Biochemist: The target is a TetR family transcriptional regulator: MSSTPIGNSSPLIATDATPPSHAERLGAARRALILEAAQRVFARDGLAQASLRAIAREAGCTTGAIYPWFGNKEALYAALLETSLDRLREQLAQTLSQADNATAARAVAGAFYDYYAQRPAELSLGFYLFQGLAPRGLGPELDRGLNTRLSLCVTLLGHGLARTRPGCDVVLERMQMFTYLSGLLLLLHTGRLKSLAQNAEALLDAHCRNLETLP

The starting design is a 64-residue minibinder: MTAKEILDEAEEDVDIFLRQMRFMIRRGASPEELEQEMEIFLLVYRHYLKRAIREYEKELKERR

Here is the predicted structure of the unmutated complex.
Amino acid sequence: MSSTPIGNSSPLIATDATPPSHAERLGAARRALILEAAQRVFARDGLAQASLRAIAREAGCTTGAIYPWFGNKEALYAALLETSLDRLREQLAQTLSQADNATAARAVAGAFYDYYAQRPAELSLGFYLFQGLAPRGLGPELDRGLNTRLSLCVTLLGHGLARTRPGCDVVLERMQMFTYLSGLLLLLHTGRLKSLAQNAEALLDAHCRNLETLP
Amino acid sequence: MTAKEILDEAEEDVDIFLRQMRFMIRRGASPEELEQEMEIFLLVYRHYLKRAIREYEKELKERR
């Protein structure tokens, strides 16, 4: 028994820039609700166990309402992660526009940390499922877009470093900072820091103090 | 902080960014790497300007 696609709720395609219509605003709100439901389902079930039907149920809609926006769960997963990385990028840039040079590296590292410390579900999206120790992606096209977005966030960490430590090897040091933040956040979210009686903010503070005092 | 002071900070950050760009070019950075630096610079600079405009709006309201 096959089902016929229900509803053709394609986004409006504008040829000229005009204010969004009421129908366009409703479509954008529906898309956002689907994404919010998907995030809850992925956080609960993981990518492998999630389904479009479960996401539709969570969103209070049919799978037919999802298809105009997203063809499969991988597309939903990528859209959530893209949205998360775009928001992080904006927050890192805003932080840098407000930071003093002497503490710019600390400010941007802190903003990166705070973003994920407050958003464990988005951090989980940022760590792809491991199959053994091999990395797992969403496919070459989706992965390329995600890697570009991540690279911009890491580059913003580097700009903070360039301001605080003029003359440092920014390309190397931004990767060192990203590695440190990723490990710190992983240990925080897996409960390992708590098990070892460690405080994530104190470790980050010590790391940033060391950066600020290096010649 | 006044809008003017925010714009002065933005100008200092432009100098830092341009110094970094010149250094990367001398080291043989790829065009893709340079484009990423440009992207983050434009984003950071846009945030400086938004912040300056918001502060100027507050300054105007305080004069009334």

Where do they meet?

Structural biologist: Two binder helices lie against a mostly helical site, spanning target residues Arg89 to Asn101 and Thr148 to Arg174. The binder's second helix supplies a hydrophobic patch of Ile40, Leu43 and Val44, while its first sets Asp13 against the target's His159 and Arg163. All mutations are in the binder, and any residue numbered above 64 is the target's. The structures and binding effects, however plausible, are computed rather than measured.

Biochemist: In the first round, do tyrosine in place of Phe17 and alanine in place of Gln20 make a stronger binder?

Structural biologist: No, a far weaker one is predicted. Both original residues, on the first helix, graze His159, and Gln20 also skims Gly158, Ala162 and Val170. The variant cannot be placed reliably, and such light contacts don't explain why.

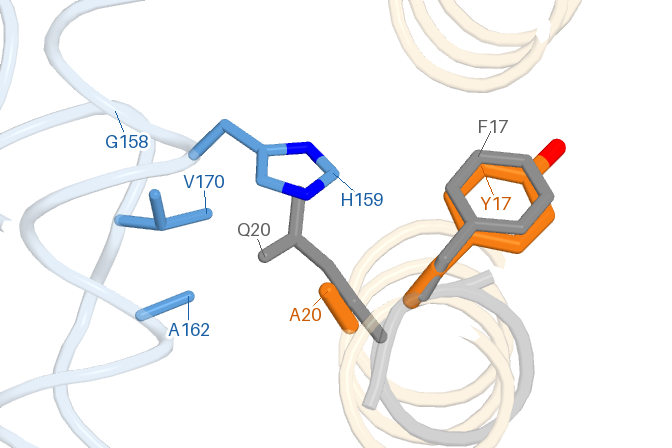
Tyrosine in place of Phe17 and alanine in place of Gln20, old side chains gray and new ones orange, with target Gly158, His159, Ala162 and Val170 in blue. Dashes in these pictures mark polar contacts in a single prediction; a bond that most other predictions lack is treated as absent in the text.

Biochemist: Would one anticipate weaker binding with asparagine in place of Leu43 and serine in place of Val44?

Structural biologist: Yes, it is predicted to be much weaker, with no dependable bound structure. Leu43 rests against Arg89, Glu90 and Ala93, and Val44 against Ala93, Leu96 and Ser97. Polar replacements probably pack poorly on this helix face. The template, meaning the best design so far, remains the starting sequence.

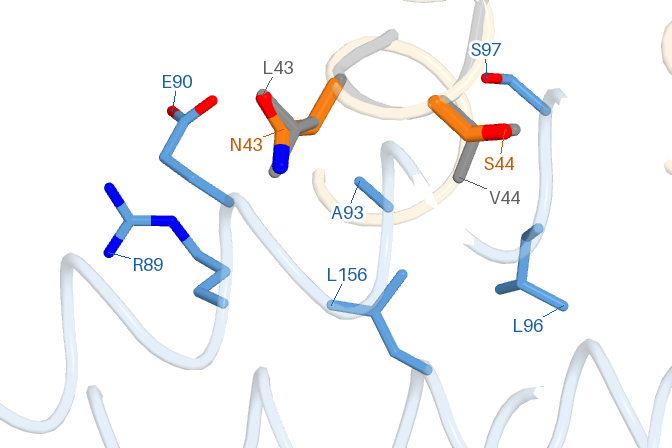
Asparagine in place of Leu43 and serine in place of Val44, overlaid on the earlier pose beside target Arg89, Ala93 and Leu96.

Biochemist: Compared with the template, does binding improve with glutamine in place of Glu37 and threonine in place of His47?

Structural biologist: No, predicted binding declines sharply, and the placement becomes uncertain. Glu37 forms a salt bridge with Arg174, while His47 hydrogen-bonds to Glu90 and lies against Ala93 and Gln94. Glutamine lacks the charge and threonine probably the reach, but their effects can't be separated.

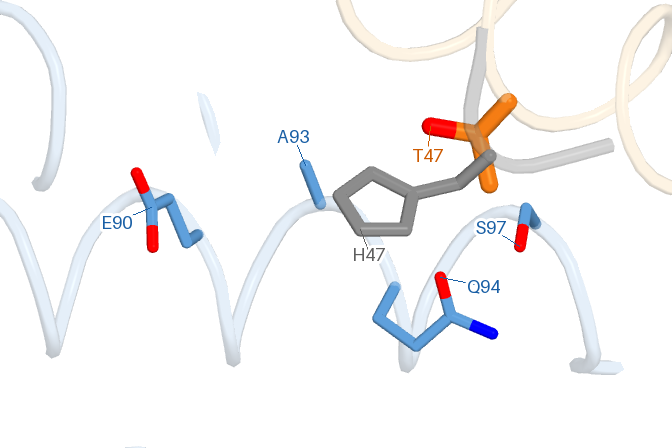
Threonine in place of His47, near target Glu90, Ala93 and Gln94.

Biochemist: Consider lysine in place of Glu9 and threonine in place of Glu37. Worth it?

Structural biologist: Probably, as a gain in binding is predicted. Glu9 sits near the like-charged Asp100 in a target loop, whereas Lys9 forms a salt bridge with it. Thr37 gives up the Arg174 bridge and only brushes Thr155. Turning repulsion into attraction seems to outweigh that loss. Both mutations enter the template.

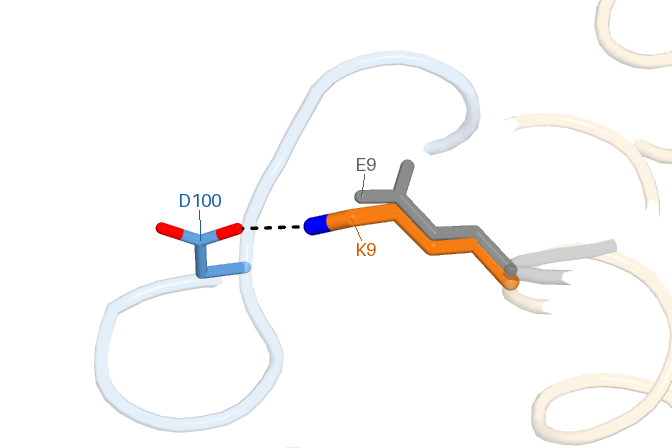
Lysine in place of Glu9, beside target Asp100.

Biochemist: Hypothetically, would tyrosine in place of Asp13 and leucine in place of Ile40 make binding worse or better?

Structural biologist: Far worse, by prediction, with no trustworthy complex. Asp13 hydrogen-bonds to His159 and pairs with the charge of Arg163, which bulky, neutral tyrosine cannot match. Leucine may also disturb the fit Ile40 has against Leu152, Thr155, Leu156 and His159.

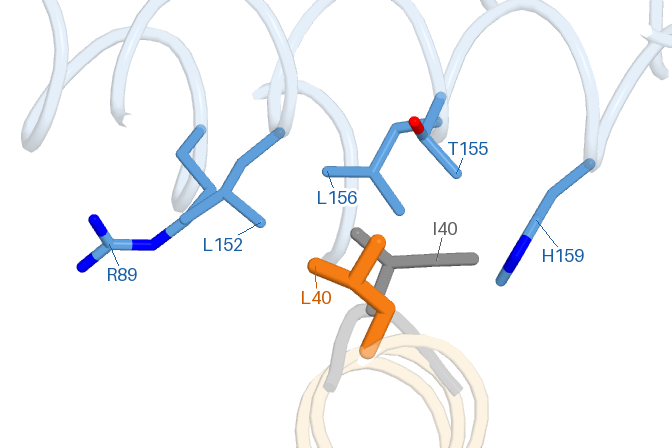
Leucine in place of Ile40, among target Leu152, Thr155, Leu156 and His159.

Biochemist: Should I expect serine in place of Asp13 and glutamate in place of Arg46 to boost binding?

Structural biologist: No, expect a steep decline. The mutations remove the charges behind two salt bridges, Asp13 to Arg163 and Arg46 to Glu90. Glu46 might even repel Glu90, though the variant's position is too uncertain to tell.

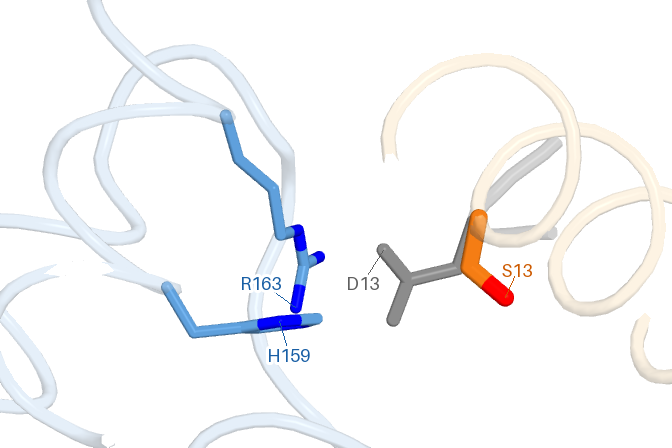
Serine in place of Asp13, near target His159 and Arg163.

Biochemist: Is the variant with serine in place of Glu12 and arginine in place of Ile16 stronger?

Structural biologist: No, it is computed to be far weaker and finds no convincing fit. Glu12 hardly reaches Asn101, but Ile16 leans on Arg163. Arginine there plausibly trades nonpolar packing for repulsion between positive charges.

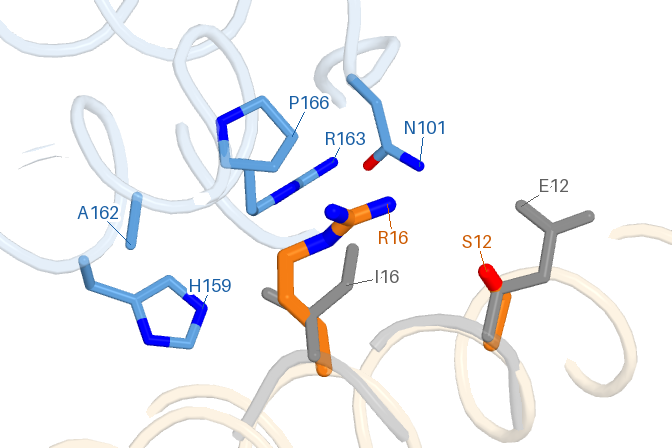
Serine in place of Glu12 and arginine in place of Ile16, near target Asn101, Ala162 and Arg163.

Biochemist: Would one anticipate a loss with threonine in place of Glu12 and leucine in place of Arg51?

Structural biologist: Yes, weaker binding is predicted. Arg51 hydrogen-bonds to the Ser97 backbone and packs against Gln98; leucine's side chain cannot donate that bond and merely grazes both. Thr12 has no lasting contact. Lys9 gains a hydrogen bond to the Ala99 backbone, apparently too little to compensate.

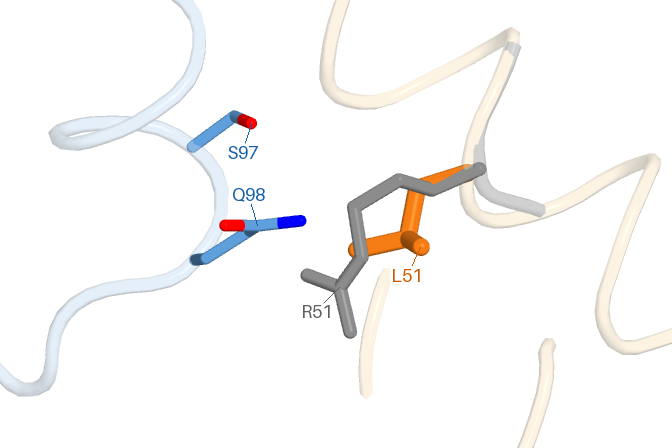
Leucine in place of Arg51, beside target Ser97 and Gln98.

Biochemist: Against the template, is binding improved by glutamate in place of Lys9 and alanine in place of Val44?

Structural biologist: No, modelled binding drops heavily, leaving no reliable pose. Glutamate presumably restores the repulsion with Asp100 where lysine makes a bridge, and alanine offers less surface than valine to Ala93, Leu96 and Ser97.

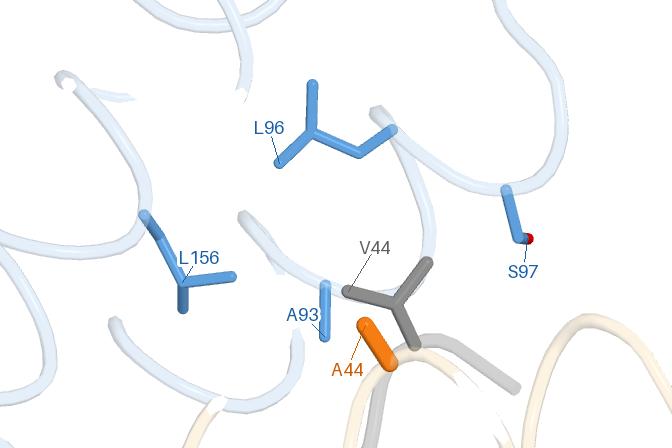
Alanine in place of Val44, facing target Ala93, Leu96, Ser97 and Leu156.

Biochemist: Are isoleucine in place of Gln20 and leucine in place of Val44 worthwhile?

Structural biologist: Probably not; binding is predicted to fall. Leu44 keeps valine's partners and adds His159, and binder Arg19 gains hydrogen bonds to the backbone of Ala162 and Pro166. Ile20 packs against His159 and Ala162 but loses the hydrogen bond Gln20 makes to His159 in this template. That loss, or leucine's shape, may outweigh the gains.

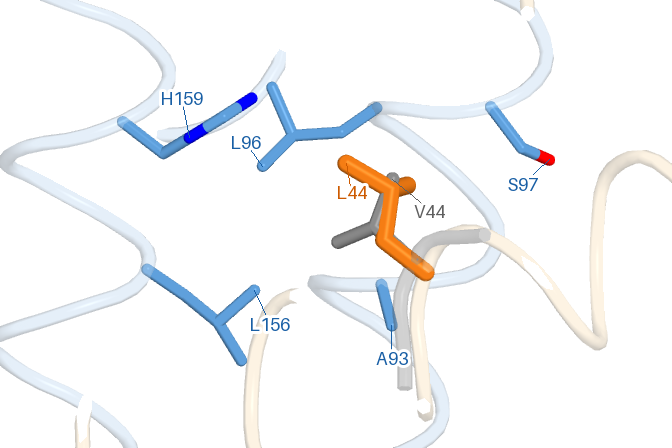
Leucine in place of Val44, near target Ala93, Leu96 and His159.

Biochemist: Would leucine in place of Gln36 and serine in place of His47 be better or worse?

Structural biologist: Worse, in the predictions. Leu36 stays against Ser151 and Leu152 without glutamine's hydrogen bond to Ser151. Ser47 bonds to Ser97 instead of Glu90 and lacks the histidine ring's packing, while Leu43 loses touch with Ala93. Either mutation could be responsible.

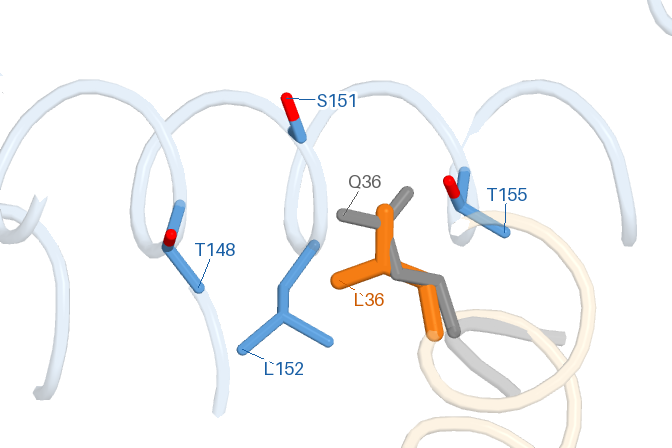
Leucine in place of Gln36, beside target Ser151 and Leu152.

Biochemist: Should I expect a boost from glutamate in place of Asp15 and alanine in place of Ile40?

Structural biologist: Yes, stronger binding is predicted. Position 15 makes no steady contact either way. Ala40 keeps Thr155 and Leu156 but gives up Leu152 and His159, while Asp13 gains packing against Arg163. A smaller side chain may let the helices settle better, although this round doesn't isolate it. The template takes both mutations.

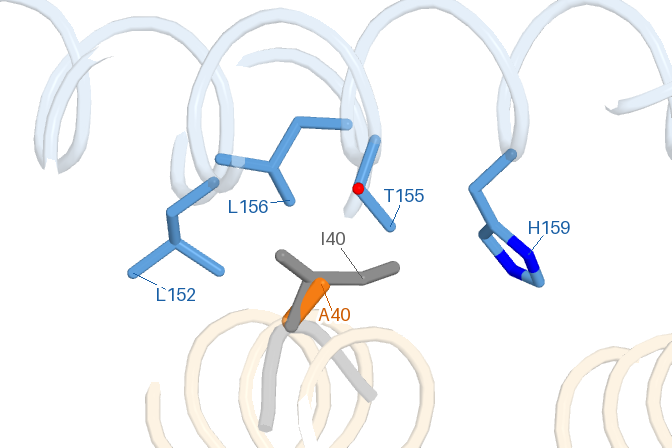
Alanine in place of Ile40, facing target Leu152, Thr155, Leu156 and His159.

Biochemist: Do glutamate in place of Thr37 and isoleucine in place of Val44 give a stronger binder?

Structural biologist: Yes, stronger as modelled. Glu37 restores the Arg174 salt bridge. Ile44 keeps valine's contacts and branched shape while reaching Leu156 and His159, and Phe41 now also meets His159. Together these seem to outweigh losing the Gln20 bond to His159 and the contacts of Phe23 and Arg27 with Asp169. Both mutations carry forward.

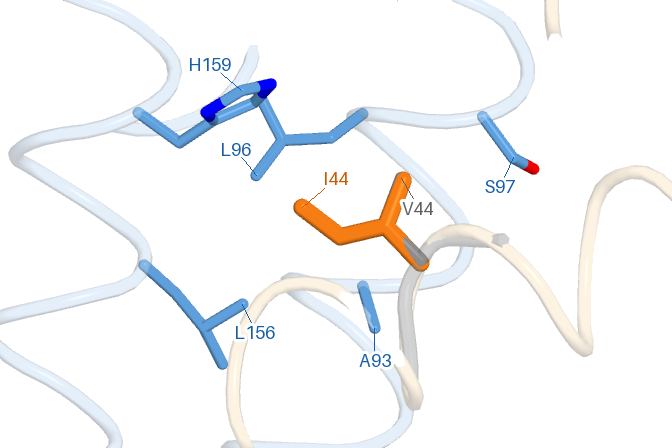
Isoleucine in place of Val44, among target Ala93, Leu96, Leu156 and His159.

Biochemist: Would one anticipate poorer binding with glutamine in place of Lys9 and leucine in place of Arg51?

Structural biologist: Yes, much poorer binding is expected. Gln9 hydrogen-bonds to Asn101 but loses lysine's links to Ala99 and Asp100, and Leu51 again forfeits the Ser97 backbone bond. Loosening both holds around this loop probably costs more than a new bond from Tyr48 to Arg163 returns.

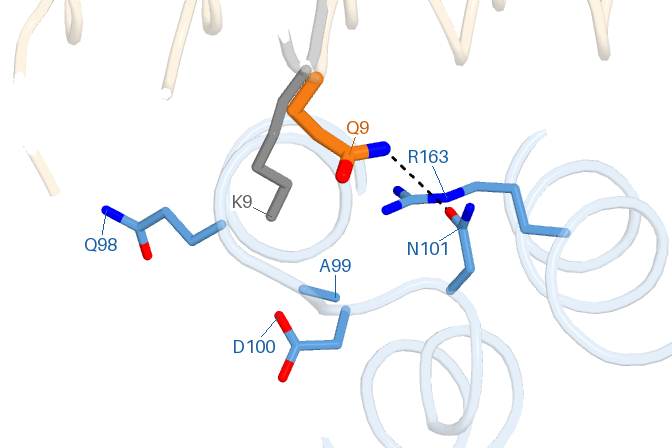
Glutamine in place of Lys9, near target Ala99, Asp100 and Asn101.

Biochemist: Relative to the template, do leucine in place of Gln20 and glutamate in place of Arg46 improve binding?

Structural biologist: No, computed binding declines. Leu20 keeps Val170 and adds His159, but Glu46 loses the Glu90 salt bridge. Lys9 also loses its bridge to Asp100, and Asp13 its hold on His159. Extra packing seems a poor exchange for these polar links.

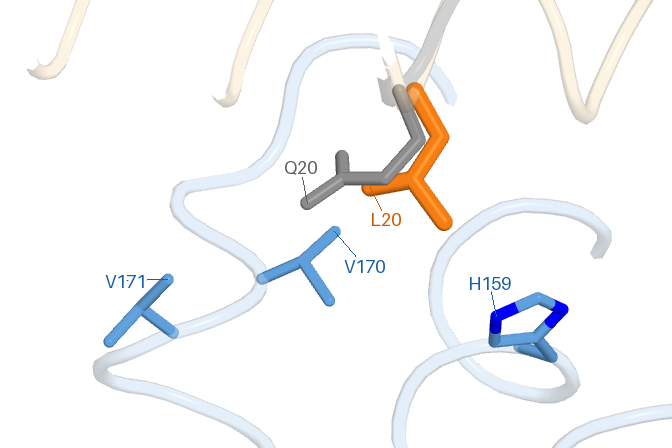
Leucine in place of Gln20, beside target His159, Val170 and Val171.

Biochemist: What about phenylalanine in place of Glu39 and methionine in place of Ala40? Worth making?

Structural biologist: Probably not; a large fall in binding is predicted. Glu39 only skims Leu152, whereas Phe39 reaches the target's Leu12, and Met40 adds Arg89 and Leu152 to alanine's partners. Yet Asp13 and Phe41 both part from His159, suggesting that the added bulk shifts the binder.

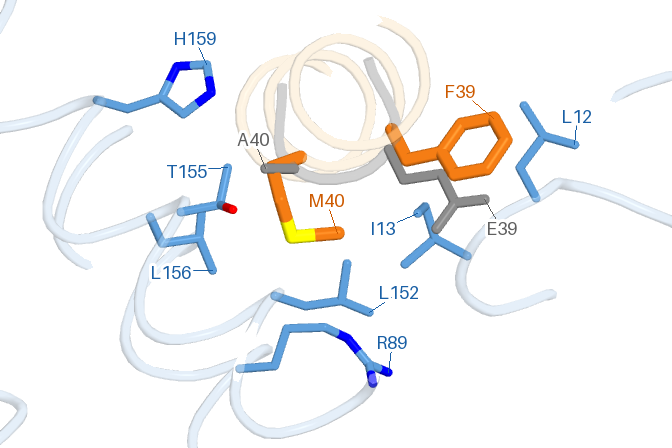
Phenylalanine in place of Glu39 and methionine in place of Ala40, near target Leu12, Arg89 and Leu152.

Biochemist: Hypothetically, would histidine in place of Asp13 and lysine in place of Arg27 help or hurt?

Structural biologist: They are predicted to hurt binding badly. His13 still rests on Arg163 but loses the salt bridge and the His159 contacts, although other binder residues now meet His159. Neither side chain at position 27 holds the target here, so the missing aspartate is the likelier cause.

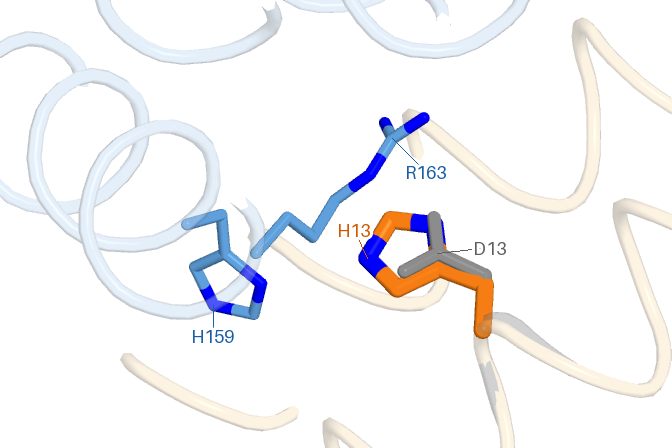
Histidine in place of Asp13, beside target His159 and Arg163.

Biochemist: Which design ranks best overall?

Structural biologist: The one with lysine in place of Glu9, glutamate in place of Asp15, alanine in place of Ile40 and isoleucine in place of Val44. Its interface is confidently modelled, and its predicted binding is far better than the starting design's: MTAKEILDKAEEDVEIFLRQMRFMIRRGASPEELEQEMEAFLLIYRHYLKRAIREYEKELKERR

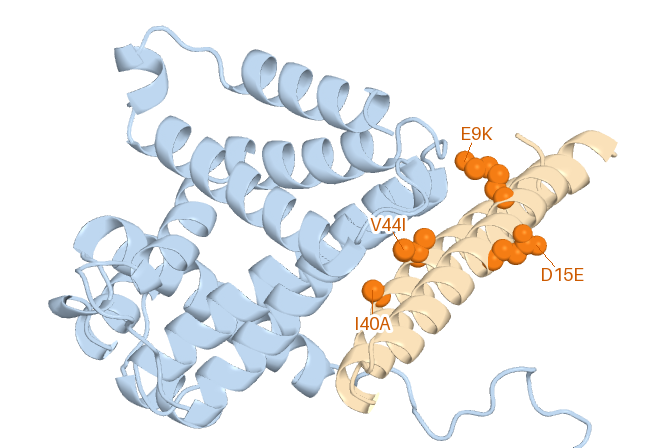
The final complex, target pale blue and binder pale orange, with side chains that differ from the start as orange spheres.

Biochemist: What does this target want from a binder?

Structural biologist: Because the mutations come in pairs, each preference is an inference. The predictions favor a compact nonpolar centre on the binder: small alanine at 40, leucine at 43 and isoleucine at 44, spanning both target helices. Around it they favor complementary charges, with Lys9 facing Asp100, Asp13 facing Arg163, Arg46 facing Glu90 and, more dispensably, Glu37 facing Arg174. Ile16 adds packing, while His47 and Arg51 supply hydrogen bonds. They argue against replacing Asp13, crowding positions 39 and 40, making 43 and 44 small or polar, or setting like charges together. Added contacts are no advantage in these models when the polar anchors give way.